The target is a phosphopeptide-binding protein from the bacterial order Pseudonocardiales, and the sequence here may represent just one of its domains.

Target sequence: MASDIAESCPGCSELRIGLFCERCGHCFAAASPSAPPPSWCAVIAPDRDYFEGSRTDSERFTFPASSPARSVALRGELARIGRRSGSRGTIPEIDLSDPPADPGVSREHARLLAQPDGTWAVIDDGSTNGTYVNGGSQRIPAHQQIALADGDHVHLGVWTTITVRRDSDHPRSAGSAG

The site is built almost entirely from loops, and the starting design, a 67-residue minibinder, met it with two helices.

Starting binder: NNSFKSKKRRRRRELREAIRNIRDELKLLMEKLQKATSPEQKEDIMEDIEDLMKMLIQLIKELKKAQ

Structure prediction before any mutation:
Amino acid sequence: MASDIAESCPGCSELRIGLFCERCGHCFAAASPSAPPPSWCAVIAPDRDYFEGSRTDSERFTFPASSPARSVALRGELARIGRRSGSRGTIPEIDLSDPPADPGVSREHARLLAQPDGTWAVIDDGSTNGTYVNGGSQRIPAHQQIALADGDHVHLGVWTTITVRRDSDHPRSAGSAG
Amino acid sequence: NNSFKSKKRRRRRELREAIRNIRDELKLLMEKLQKATSPEQKEDIMEDIEDLMKMLIQLIKELKKAQ
Repeated sequence: MASDIAESCPGCSELRIGLFCERCGHCFAAASPSAPPPSWCAVIAPDRDYFEGSRTDSERFTFPASSPARSVALRGELARIGRRSGSRGTIPEIDLSDPPADPGVSREHARLLAQPDGTWAVIDDGSTNGTYVNGGSQRIPAHQQIALADGDHVHLGVWTTITVRRDSDHPRSAGSAG
Repeated sequence: NNSFKSKKRRRRRELREAIRNIRDELKLLMEKLQKATSPEQKEDIMEDIEDLMKMLIQLIKELKKAQ
């Protein structure tokens, strides 16, 4: 157990006891790539161009007066997009229930799914009003994966656009005040 | 120089706008429900209507508190 203590964990300097660092979980296997995987985020904001396009009844609705963009980190393999559902006991990772709530968004509207190559795809989950990509004129087919590139736009509801971005400024010191 | 009254007026305006938008979407959903032909489509539309009705009730409560 302790007899192989010549090697230290590169992340936390703890002495190696086995194949994994018991302090931080680092894998000592040589087959792992040294580069960190890319980080992605979803930037959510009302989108006036989408709102005023032919897909929405912009004359019936009022574009929200005060709606700052917000960002959600895309972690793990799945981010659901929709509204909170008490009856189903679900809270989506991209929760569009908060004001100004977009009334055209379904409970289970869409999801973002991590791909084996480190990119993301969007899947419409049978939404009532559909999901559109990059200003497209036709809703994407339900239940089919649509690959997204860095900077792609996903449109849903009356005014909502989610921009999927690869983070170039990945915070290595997450939690700093800066 | 944010005043308490200025924040209350903005909150009330935002609530009224949200209520109006939900009412208008409900009208569109009811039209879609009448035209829906598959039971699955009808069920999905009814779920959206249910959610919007719950949101509407909550927003009306919030508007009463903001008066």

The binder's first helix lay along target residues R60, F61 and T62 and reached W159, P103 and N129. Its second helix faced a more polar stretch that included target R83, R88, S106, R107 and T128. All structures and outcomes here were computed, with each mutation's effect inferred from a prediction of the interface rather than measured.

## Round 1: N21P

Binder N21, in the first helix, rested against target F61 and W159 and hydrogen-bonded to the backbone of T62. Replacing it with proline sharply decreased predicted affinity, and the variant could not be placed reliably on the target. Proline cannot supply that hydrogen bond and tends to distort helices, so either could be responsible.

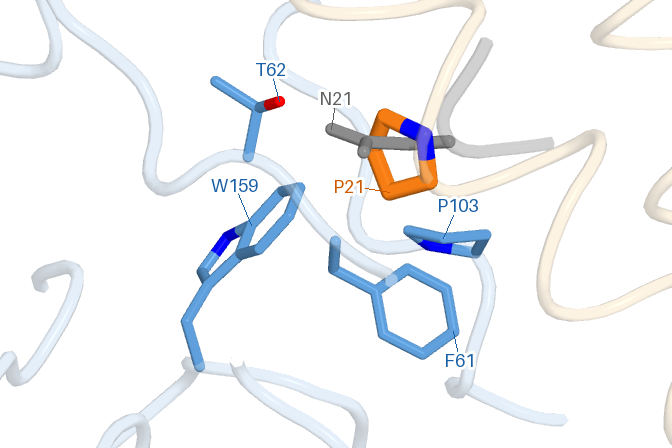
N21P (old side chain gray, new one orange) overlaid on the earlier pose, with target F61, T62, P103 and W159 in blue. Each close-up shows one of several predicted models, with close polar atoms joined by dashes; a bond that most other predictions lack is treated as absent in the text.

## Round 2: L28F

Further along the first helix, L28 lay against target R60 and F61. The phenylalanine variant was a poorer predicted binder, with an uncertain position on the target. The mutation preserved hydrophobic character, so the larger, rigid ring may simply have been the wrong shape.

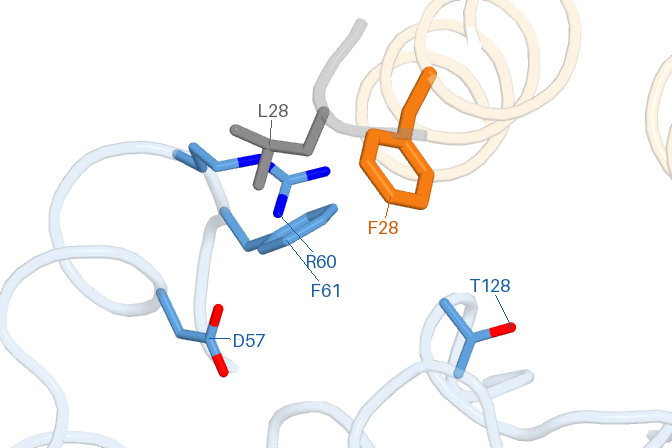
L28F with target D57, R60, F61 and T128.

## Round 3: D51F

D51, in the binder's second helix, formed a salt bridge with target R107. With phenylalanine there, the design scored far below the current lead and had no dependable binding geometry. Trading a complementary charge for a bulky nonpolar ring probably suited this arginine-rich area badly.

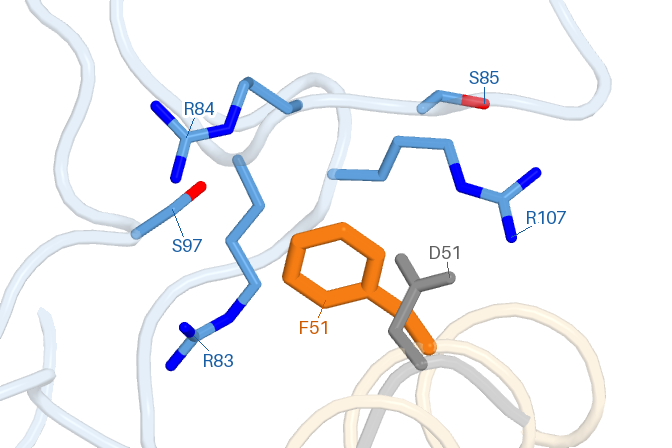
D51F superimposed on the earlier pose, near target R83, S97 and R107.

## Round 4: L28A

This mutation shortened the leucine touching target R60 and F61 to alanine. The predicted effect was strongly negative, and no convincing complex emerged. A methyl group probably cannot cover the surface that leucine did. Since phenylalanine also lost ground, the position seems to need an intermediate size.

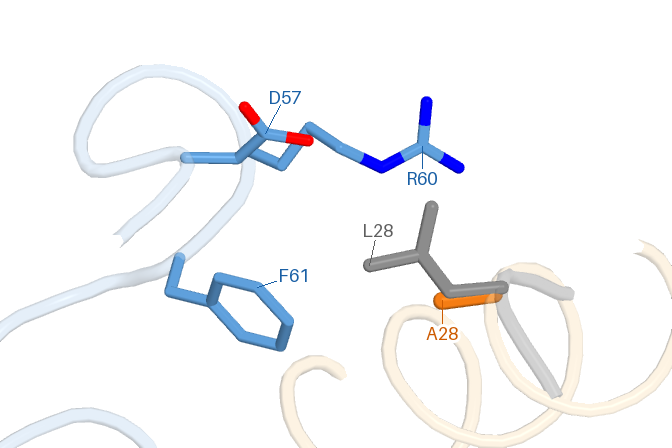
L28A laid over the earlier pose, beside target D57, R60 and F61.

## Round 5: E47L

Binder E47, in the second helix, made a salt bridge with target R88. Predicted affinity was lower with leucine, and the binder's placement became doubtful. Removing a negative charge from beside the target's arginines is a plausible cause.

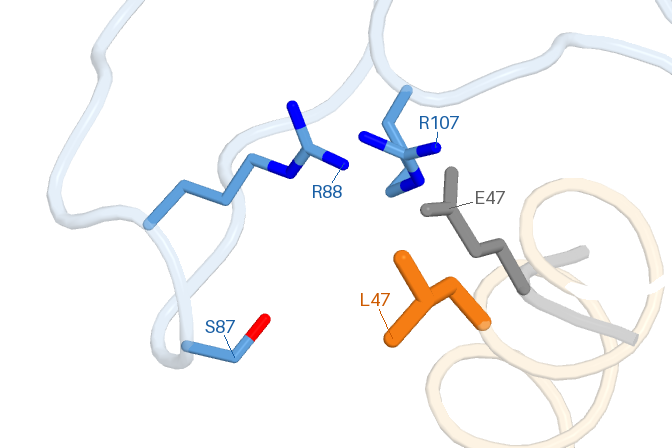
E47L with target S87, R88 and R107.

## Round 6: N21L

Leucine replaced the asparagine that touched target F61 and W159 and bonded to the T62 backbone. The result was a much poorer predicted binder, without a trustworthy pose. Leucine is close to asparagine in size and comfortable in helices, so the loss suggests that the polar amide mattered, even between aromatic neighbors.

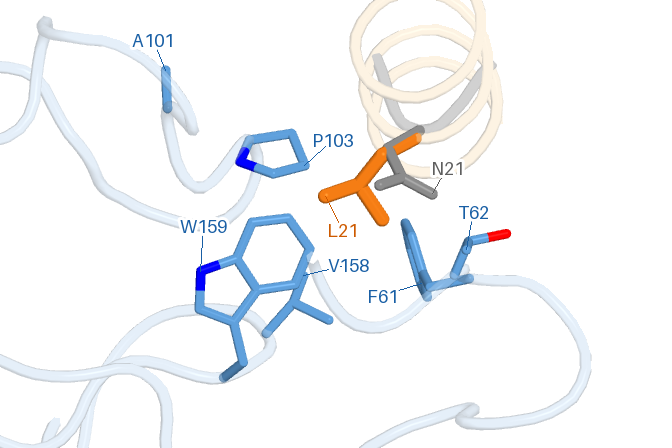
N21L overlaid on the earlier pose, among target F61, T62, P103 and W159.

## Round 7: D48Q

In the second helix, D48 sat against target S106 and hydrogen-bonded to both S106 and T128. Changing it to glutamine decreased predicted affinity and left the docking unresolved. Glutamine can still form hydrogen bonds, but its extra carbon may have carried the polar end past those partners.

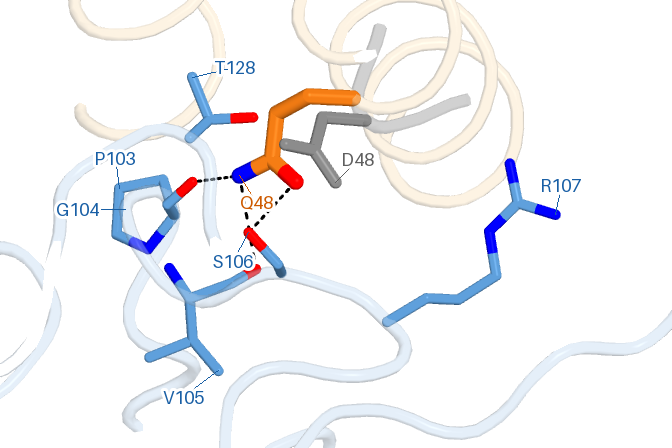
D48Q with target S106, R107 and T128.

## Round 8: E17H

E17, in the binder's first helix, leaned on target T62. The histidine variant scored below the current lead, and its orientation on the target was unclear. That modest original contact does not readily explain the loss.

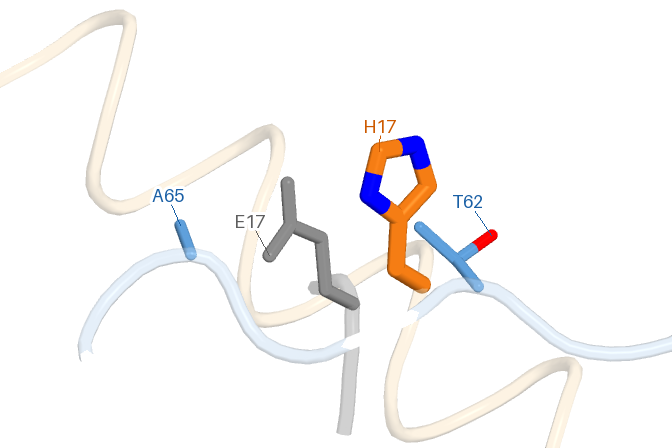
E17H with target T62 and A65.

## Round 9: K27D

K27, also in the first helix, only grazed target R60. Reversing its charge with aspartate increased predicted affinity, and this design became the current lead.

D27 likewise made little contact with R60, so no new bond accounts for the gain. The likeliest reason is electrostatic: a positive charge near an arginine had become a negative one, and charges can interact without close packing.

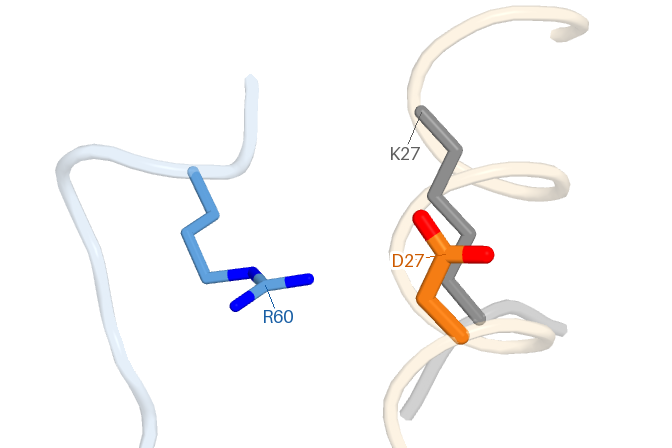
K27D beside target R60.

## Round 10: D48N

On the lead carrying K27D, asparagine replaced the aspartate that hydrogen-bonded to target S106 and T128. Predicted affinity was essentially unchanged, and the lead kept D48.

N48 still touched S106 and bonded to T128, although the hydrogen bond to S106 was gone. Asparagine and glutamine are both neutral amides, and only the longer one was penalized, which suggests that length matters more than charge here.

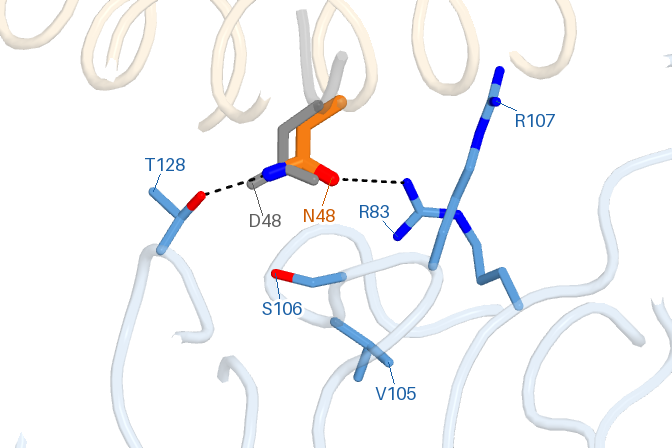
D48N with target R83, S106, R107 and T128.

## Round 11: E25D

From the first helix, E25 stretched across target F61, P103 and G104 and hydrogen-bonded to N129. Predicted affinity was far lower with aspartate, and the complex could no longer be modelled with confidence. The charge was the same, so the shorter side chain probably could not reach N129 while maintaining that packing.

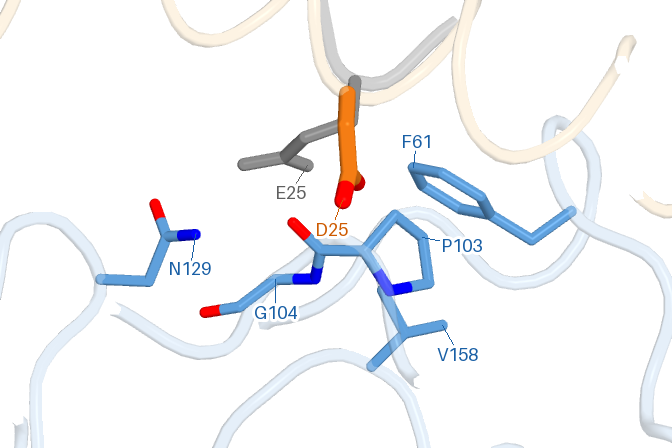
E25D placed on the earlier pose, near target F61, P103, G104 and N129.

## Round 12: L52N

L52, in the second helix, rested on target P103. Asparagine made the design a much better predicted binder, and L52N joined K27D in the current lead.

N52 kept the contact with P103 and added hydrogen bonds to that residue's backbone and to target R83. An amide can both donate and accept hydrogen bonds, so it probably satisfied polar groups that the similarly sized leucine could not.

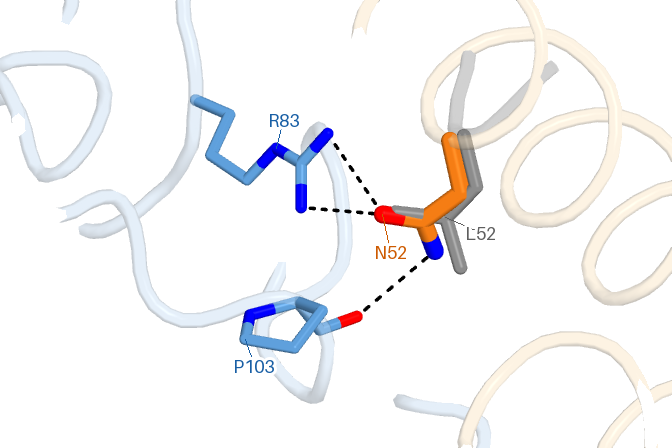
L52N with target R83 and P103.

## Round 13: N21T

In the current lead, N21 touched target F61 and T62 and retained its hydrogen bond to the T62 backbone. The threonine variant scored far below that lead, with no well-defined pose. Threonine is polar, but shorter and branched near the backbone. Together with proline and leucine, it suggests that this position depends on the particular reach and bonding geometry of asparagine.

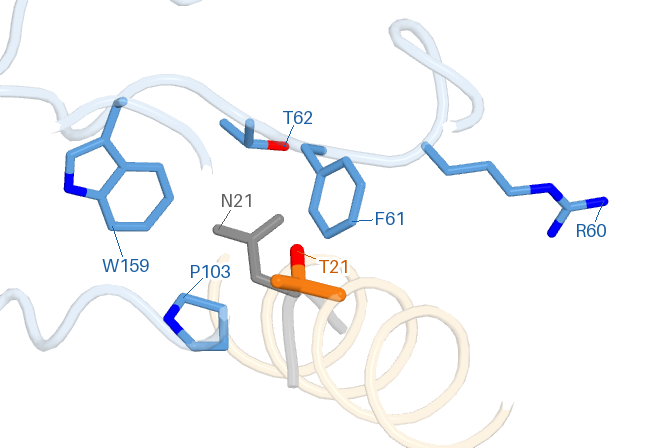
N21T with target R60, F61, T62 and W159.

## Round 14: M55K

M55, in the second helix, now only brushed target R83, S97 and A101. Lysine had a large negative predicted effect, leaving the binding mode uncertain. With so little contact to lose, the likelier problem was introducing a positive charge close to R83.

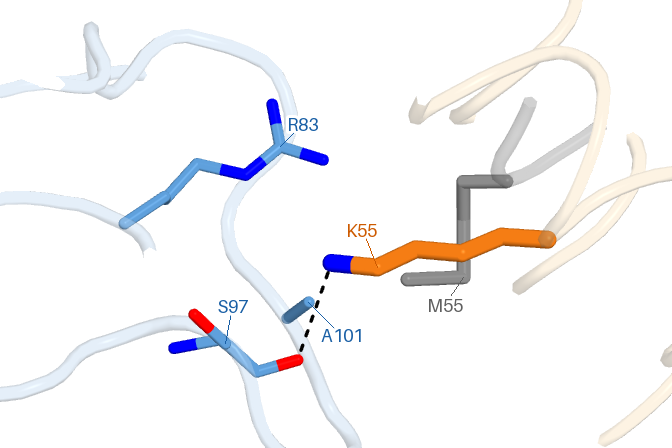
M55K with target R83, S97 and A101.

## Round 15: M55F

The same methionine, loosely touching target R83, S97 and A101, was changed to phenylalanine. Predicted affinity decreased. F55 did settle against A101, but closer contact brought no benefit, perhaps because a rigid ring fits awkwardly beside R83.

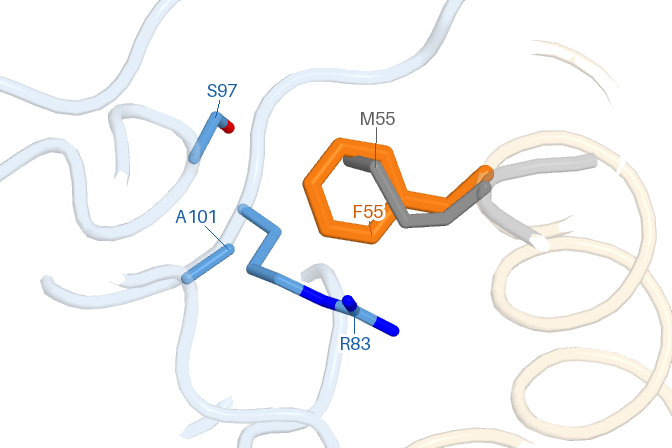
M55F with target R83, S97 and A101.

## Round 16: D44R

D44, in the second helix, made only glancing contact with target G126 and T128. The predicted effect of arginine was positive, and D44R was carried forward with K27D and L52N.

R44 lay against G126 and hydrogen-bonded to the backbone of target D125 and G126. Its length and its hydrogen-donating tip probably let it engage carbonyl oxygens, which offer aspartate nothing to bond with.

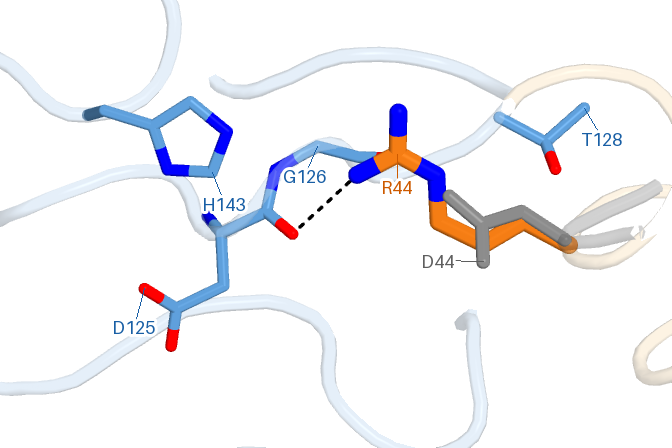
D44R with target D125, G126, T128 and H143.

## Round 17: M55A

Alanine replaced M55, trimming the side chain that skimmed target R83, S97 and A101. The variant scored about level with the current lead, which kept its methionine.

A55 remained in faint contact with R83. Elsewhere, binder L28 gained a contact with target D57, while binder R44 lost its packing against G126. Methionine apparently contributed little, so the lysine and phenylalanine results probably reflected what those residues introduced.

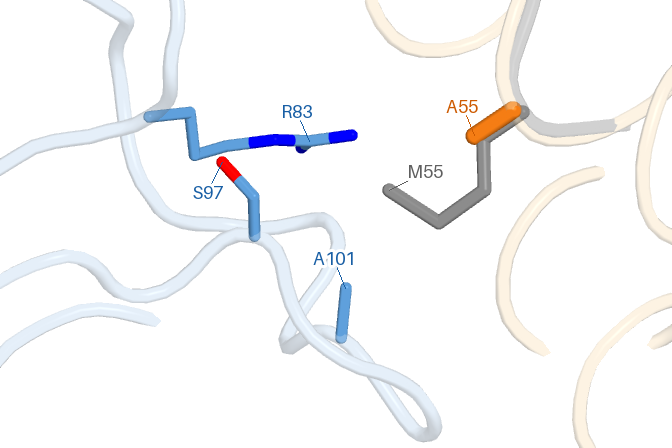
M55A with target R83, S97 and A101.

## What the predictions favor

The best design overall carried K27D/D44R/L52N. It scored far above the starting binder, and its interface was predicted with confidence.

Final binder: NNSFKSKKRRRRRELREAIRNIRDELDLLMEKLQKATSPEQKERIMEDIEDNMKMLIQLIKELKKAQ

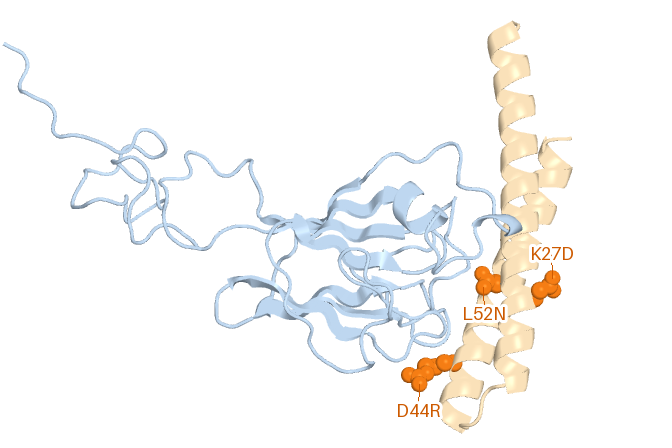
The final complex, with the target pale blue, the binder pale orange and side chains that differ from the start as orange spheres.

On the binder's first helix, the predictions favor closely fitted side chains around target F61. That means asparagine at 21 to bond with the T62 backbone, glutamate at 25 to reach N129, and leucine at 28 against R60 and F61. Aspartate was preferred to lysine at 27, near R60, and glutamate to histidine at 17, for less obvious reasons.

On the second helix, they favor polar groups matched to the target's loops. Asparagine at 52, linking target R83 and the P103 backbone, gave the largest predicted gain. Position 48 suits a short aspartate or asparagine beside S106 and T128, while 44 suits an arginine reaching the backbone of D125 and G126. Acidic residues are favored at 47 and 51. In the final model, binder E50 and D51 formed salt bridges with target R107, and E47 rested against that arginine, no longer pairing with R88. Position 55 accepts methionine or alanine.

The predictions argue against lysine near target R60 or R83, hydrophobic replacements for the polar residues at binder positions 21, 47 and 51, and phenylalanine at 28 or 55. Even small changes in reach deserve caution, since shortening position 25 or lengthening position 48 by a single carbon came with lower predicted affinity.